Student: How does a small helical binder grip an exposed strand flanked by proline-rich loops, where nonpolar patches lie beside charged groups? The target is a RimJ/RimL family protein N-acetyltransferase from Rhizomicrobium.

Target sequence: MPISEVKIPHIETPRLILRGPRPEDFAPMLAMWQDPEVLTYFHSTGFSREDVWGRYLRIFGMWAVMGFGFFVVEDKASGAFAGVAGVFDTKRELDPPVPEGMPEAGWVLARAFHGKGYGTECMQAVFAWADEALNGPEIFCIMNPENQGSIRVAEKCGFAPWYICEHGGHPTKVMRRAPHGKPVTVA

Starting minibinder, 67 residues: MDQLDYLLLLLFGGRPMSPKARKRYRKQMKQLAKELGMDPMSKEFDEYLKKENPEYARRRAAREAAQ

Co-folded model of the target and the binder:
């Protein structure tokens, strides 16, 4: 199947479009993954052009294989690239691990879109889609435990704290979300 | 060794941990317990980890069998 035939949903929010990647998205995507402000809570100072190209291509592969993946996030008003967001499975090497096959959620926004509620807006739309399209699975996310902005987005999307793991030699917060925004019950 | 050090041993498979790494993980475990409304030194928190993390439960059982 040619890449142009991979079906990726088109989702609209009040301010955003979530869609499949286009060739012109690579340049702003690269700029985002090389922006130190975007990478504040990553354990990296930047990603190479080759690394980002691999990430770009994997978006199509994930959708083709899994029926879910990242969306490109576009600002409606300007048409600008705003970031990437979605549900995916990259076979994360976490210790202790999450259950096999559990989908992961993630979002990374370009600098101009920080602190204005865009993360919550896009991810609420992602989860509305996922709850219906994926038969409502439980989903996890991970973040640097110091990343209060991402934690707040996760909380607003119905994620609850779950446990602390090791990822890449660092303590990493794991949160989980029940389908349809229901709170995770703590026993 | 206090309960947090023991929990870290079980959660991370007994891998060596520098004092700096141990401090980072202890901080995050305490914060997790607080977010869950639990005392990090309590049996309640230990039971939570056993219920919610099968690998923790497996490692705990394996260590107890070896003693």
């Amino acid at each position: 199947m040619p890449i142009s035939e991979v079906k990726i949903p088109h989702i609209e929010t009040p301010r955003l479009i979530l869609r499949g990647p286009r060739p012109e998205d690579f340049a702003p995507m690269l700029a985002m993954w090389q922006d130190p402000e975007v990478l504040t809570y990553f354990h990296s100072t930047g990603f190479s052009r080759e690394d980002v190209w691999g990430r770009y291509l994997r978006i199509f592969g994930m959708w083709a294989v899994m029926g879910f993946g990242f969306f490109v996030v576009e600002d409606k008003a300007s048409g600008a690239f705003a970031g990437v967001a979605g549900v995916f499975d990259t076979k994360r090497e976490l210790d202790p691990p999450v259950p096999e096959g559990m989908p992961e959620a993630g979002w990374v926004l370009a600098r101009a879109f920080h602190g204005k509620g865009y993360g919550t807006e896009c991810m609420q739309a992602v989860f509305a889609w996922a709850d219906e399209a994926l038969n409502g699975p439980e989903i996890f996310c991970i973040m640097n435990p110091e990343n209060q902005g991402s934690i707040r987005v996760a909380e607003k999307c119905g994620f609850a704290p779950w446990y602390i793991c090791e990822h890449g030699g660092h303590p990493t917060k794991v949160m989980r979300r029940a389908p349809h925004g229901k709170p995770v019950t703590v026993a | 060794m206090d309960q947090l050090d023991y929990l870290l041993l079980l959660l991370f498979g007994g891998r060596p941990m520098s004092p700096k790494a141990r401090k980072r993980y202890r901080k995050q475990m305490k914060q997790l317990a607080k977010e869950l409304g639990m005392d990090p030194m309590s049996k309640e928190f230990d039971e939570y980890l056993k219920k919610e993390n099968p690998e923790y439960a497996r490692r705990r059982a394996a260590r107890e069998a070896a003693q």

Tutor: It has to cover the nonpolar patches while giving nearby polar groups partners. All structures and effects on binding here come from computation, not experiment.

Student: Step 1 is Q28->E in the binder's helix 2, where glutamine lies against the target's P145, I164 and P171. What happens?

Tutor: The modelled interface improves, and this becomes the current lead. Glutamate has nearly the same shape and touches the same residues, so the contacts don't explain the gain.

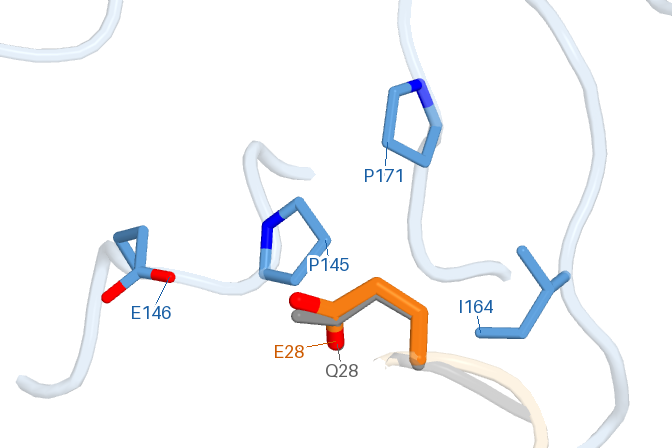
Q28->E near target P145, E146, I164 and P171, with the old side chain gray, the new one orange and target residues blue. Dashes in these pictures mark polar contacts in a single prediction; the text goes by what most predictions agree on, which may be fewer bonds.

Student: Step 2 is Y6->E in helix 1. The tyrosine has no lasting contact with the target.

Tutor: Computed binding holds about level, so the lead stays. Glutamate finds no partner either, suggesting this position lies outside the interface.

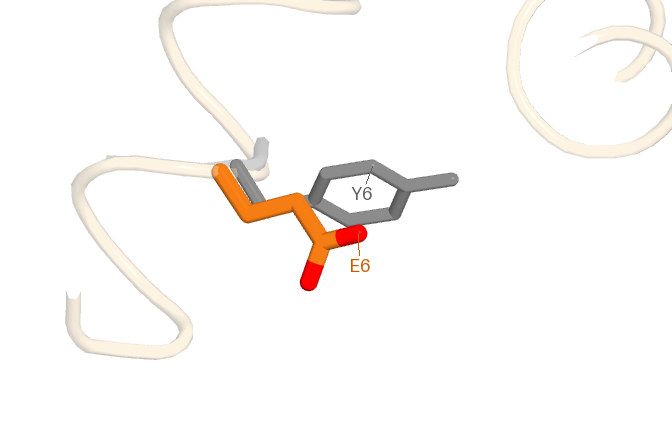
Y6->E, with no target residue near enough to draw.

Student: What about Y25->V in step 3? That helix 2 ring rests on target E166, H170 and P171.

Tutor: A large predicted loss, so tyrosine stays. Valine touches only P171, and the binder's R24 loses a hydrogen bond to H170. A short, branched side chain probably cannot span the surface the ring covers.

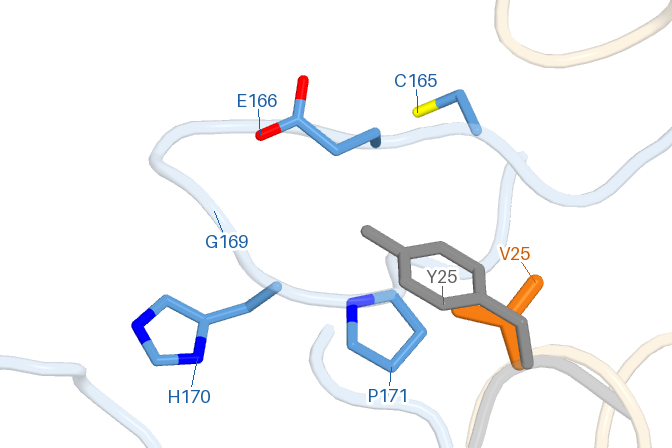
Y25->V beside target E166, H170 and P171.

Student: Step 4 is R24->A next door. Arginine hydrogen-bonds to the target's H170 and leans on P171.

Tutor: Predicted affinity hardly moves, and the lead is unchanged. Alanine only grazes P171, so the arginine's contacts appear dispensable.

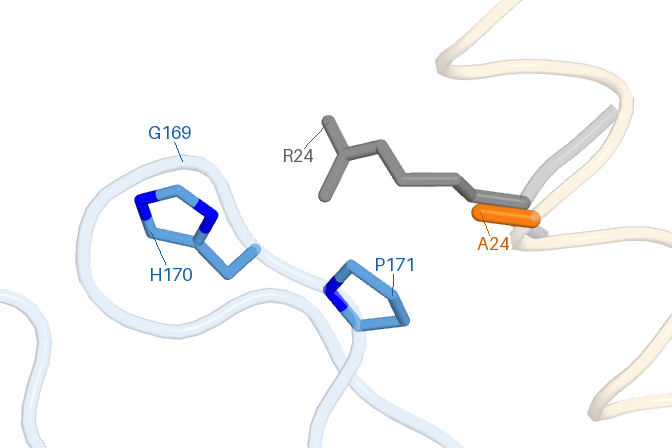
R24->A near target G169, H170 and P171.

Student: And step 5, R24->T, at that same arginine?

Tutor: Computed binding goes down, and it is set aside. Threonine touches P171, but the binder's Y25 slips off H170. Since alanine is tolerated, the missing hydrogen bond is an unlikely cause. Threonine's branching near the backbone may disturb the helix.

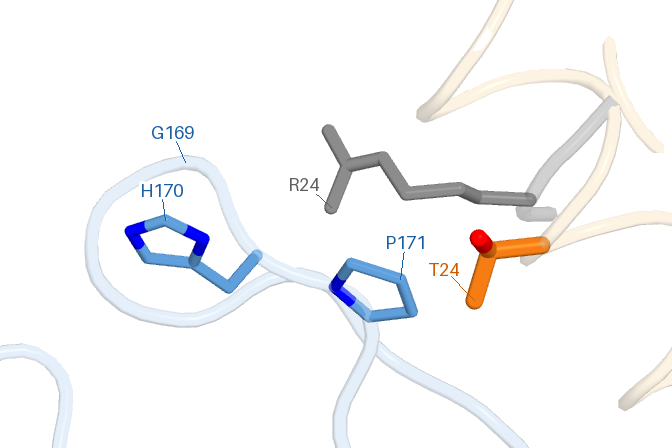
R24->T near target G169, H170 and P171.

Student: Step 6 is L32->F in helix 2, where leucine sits on the target strand at Y163 and I164.

Tutor: It is predicted to impair binding, so leucine remains. The ring adds P161 and W162, but the binder's E28 and M29 both lose I164. The extra bulk may push its neighbours off the strand.

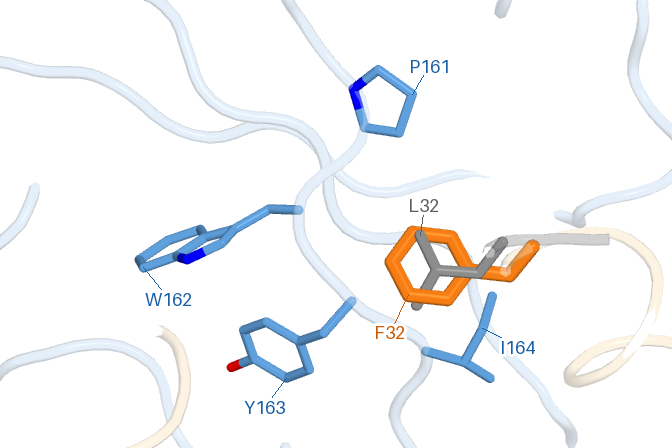
L32->F against target P161, W162, Y163 and I164.

Student: Step 7 is A21->K, also in helix 2. Alanine makes no regular contact with the target.

Tutor: Predicted affinity increases, giving a new lead. Lysine hydrogen-bonds to the target's G169 backbone, and the binder's Y25 gains a hydrogen bond to E166, though its R15 loses a salt bridge to D95. Lysine's length probably brings this loop within reach.

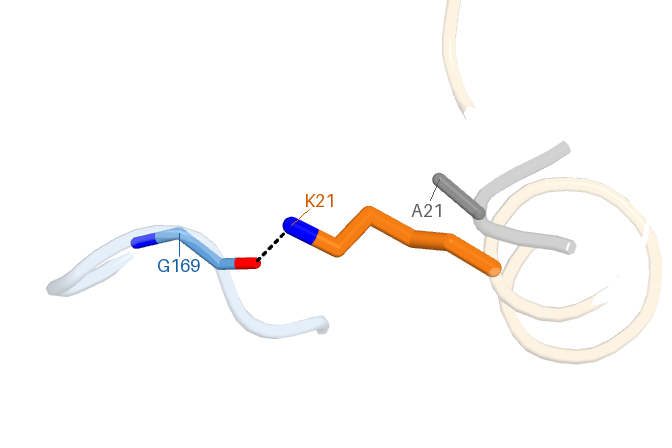
A21->K near target G169.

Student: How does N53->V fare in step 8? This binder loop residue touches the target's P96.

Tutor: A predicted gain, and it is carried forward. Valine contacts both P96 and Y163, and a nonpolar side chain plausibly fits between those rings better than an amide. The binder's R15 also regains D95, and its E52 forms a backbone hydrogen bond with W162.

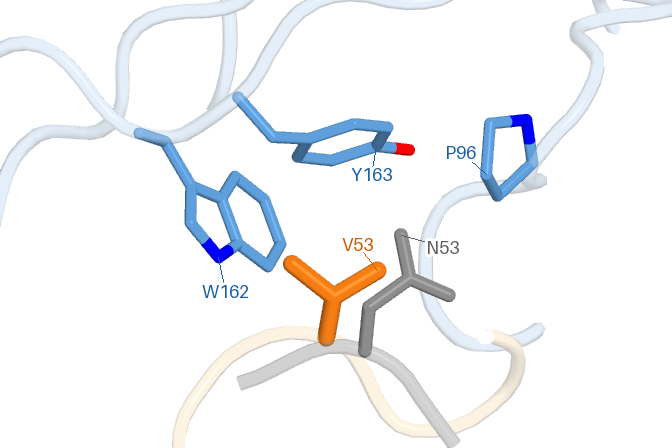
N53->V near target P96, W162 and Y163.

Student: Step 9 combines Y6->E/L11->H/Y25->F. Y6 has no steady partner, and L11 in helix 1 touches target P96. Y25 covers E166, H170 and P171, hydrogen-bonding to E166 and the H170 backbone.

Tutor: The modelled interface improves, and all three enter the lead. H11 keeps P96 and adds a hydrogen bond to the I164 backbone. F25 covers the same surface without the hydroxyl, while E6 stays unengaged. The new bond may help, but no single replacement can take the credit.

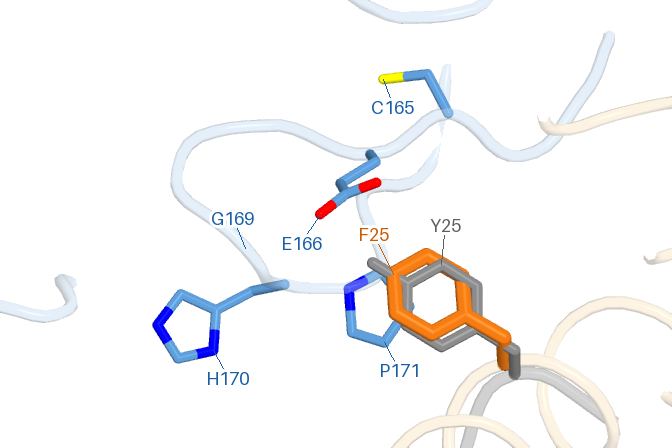
Y25->F beside target E166, H170 and P171.

Student: Step 10 is F12->K/F25->Y/L36->N. F12 in helix 1 spans target D95, P96, I164, C165 and E166. F25 covers E166, H170 and P171, and L36 in helix 2 brushes P161.

Tutor: Computed binding goes down sharply, and none is kept. K12 makes only a salt bridge to E166, while the binder's R15 loses both of its own. Y25 shifts onto I164 and P171, and N36 still just brushes P161. Earlier leads tolerate tyrosine at 25, so losing F12's broad packing is my main suspect, though it isn't isolated.

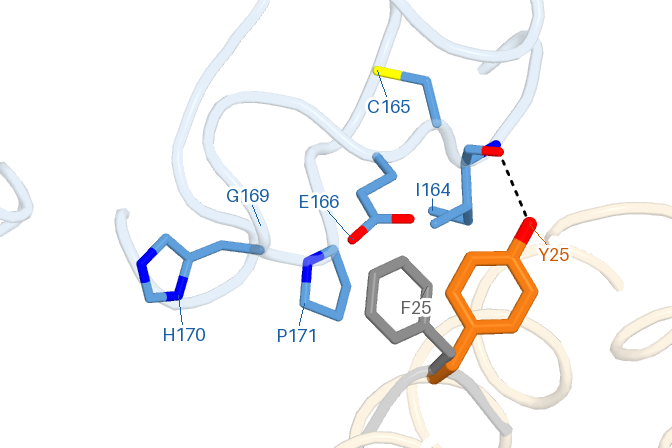
F25->Y near target I164, E166, H170 and P171.

Student: Step 11 is Y48->D/E52->K/R59->I. In helix 3, Y48 hydrogen-bonds to the target's W162 backbone and touches V186, while E52 bonds to W162 through the backbone and pairs with R176. R59 in helix 4 pairs with D95.

Tutor: The modelled interface deteriorates greatly, so the lead stands. D48 has no steady contact, K52 bonds to the W162 backbone but lacks the salt bridge, and I59 lies on P97, V98 and P99. That packing seemingly cannot offset losing a ring and two charge pairs, but the blame can't be divided.

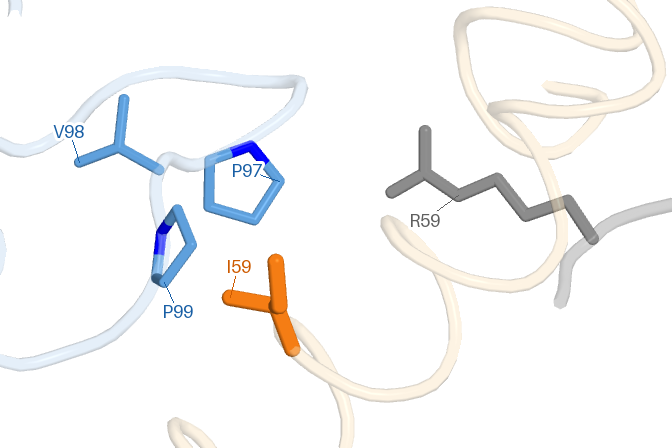
R59->I near target P97, V98 and P99, with the old binder laid onto the new pose.

Student: Step 12 is R24->Y/E35->I/R59->H. R24 contacts target H170 and P171, E35 in helix 2 touches P161 and pairs with K173, and R59 pairs with D95.

Tutor: Another large predicted loss, and it is dropped. The complex cannot be modelled reliably, so its new contacts are unknown. Removing two salt bridges could contribute, as could the ring at 24.

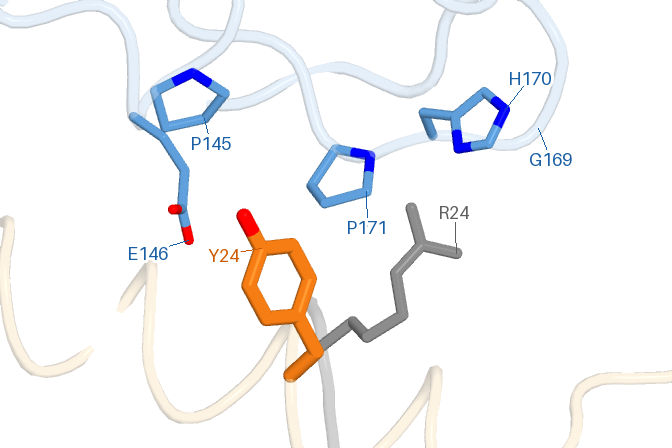
R24->Y near target P145, H170 and P171, with the variant laid onto the earlier design's pose.

Student: Step 13 is E55->D in helix 4, where glutamate lies along the target's P96 and P97.

Tutor: Predicted affinity decreases steeply, so glutamate stays. Aspartate scarcely reaches P97, the binder's P54 moves onto the target, and its R15 loses both salt bridges. With charge unchanged, glutamate's extra methylene probably matters for packing on the prolines.

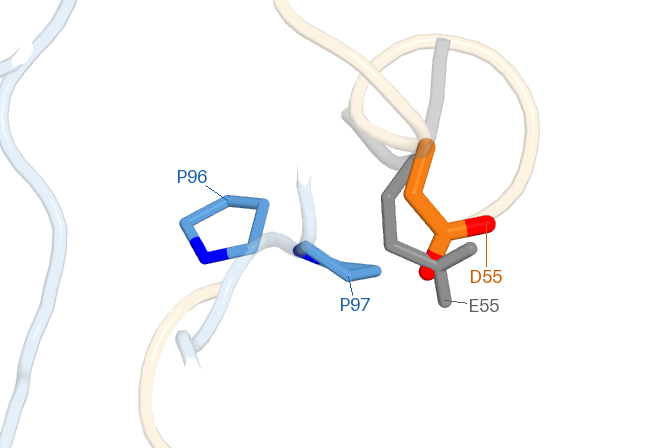
E55->D beside target P96 and P97.

Student: Step 14 is Y48->M alone, replacing the tyrosine that meets the target's W162 backbone and V186.

Tutor: It is predicted to impair binding severely and is not kept. No trustworthy arrangement of the complex emerges. Methionine, like aspartate earlier, lacks both ring and hydroxyl, so either or both may be needed.

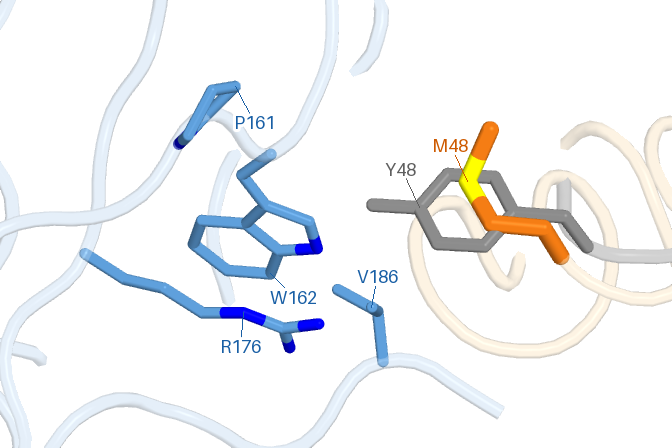
Y48->M near target W162 and V186, with the variant laid onto the earlier design's pose.

Student: Step 15 is R15->K, in a binder loop. Arginine forms salt bridges with both D95 and E166 of the target.

Tutor: Computed binding is essentially unchanged, and the lead keeps arginine. Lysine pairs only with D95, which suggests one bridge is enough here.

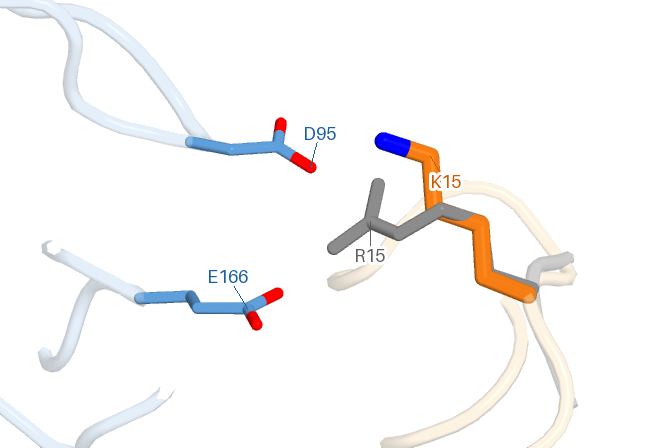
R15->K near target D95 and E166.

Student: Which design comes out best overall?

Tutor: The lead from step 9, carrying Y6->E/L11->H/A21->K/Y25->F/Q28->E/N53->V. Its predicted binding is far better than the start's, and its interface is modelled with confidence, with K21 now paired to the target's E166.

Final sequence: MDQLDELLLLHFGGRPMSPKKRKRFRKEMKQLAKELGMDPMSKEFDEYLKKEVPEYARRRAAREAAQ

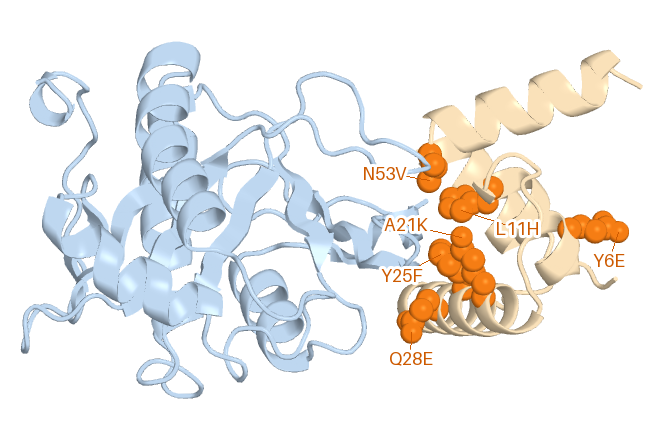
The final complex, with the target pale blue, the binder pale orange and side chains that differ from the start as orange spheres.

Student: So what does this target want from a binder?

Tutor: The predictions favor fitted packing along the target's strand and neighbouring loops. That means an aromatic ring at binder position 25 over H170 and P171, tyrosine at 48 by the W162 backbone, leucine at 32 on Y163 and I164, and valine at 53 between P96 and Y163. They also favor glutamate at 28 and 55, lysine at 21, and either arginine or lysine at 15.

Support for F12, H11 and the salt bridges from E35, E52 and R59 is less direct, since those positions change only in groups. Position 6 accepts glutamate, and 24 accepts alanine. The predictions argue against threonine at 24, a bulkier ring at 32, shorter side chains at 25 or 55, and giving up the tyrosine at 48.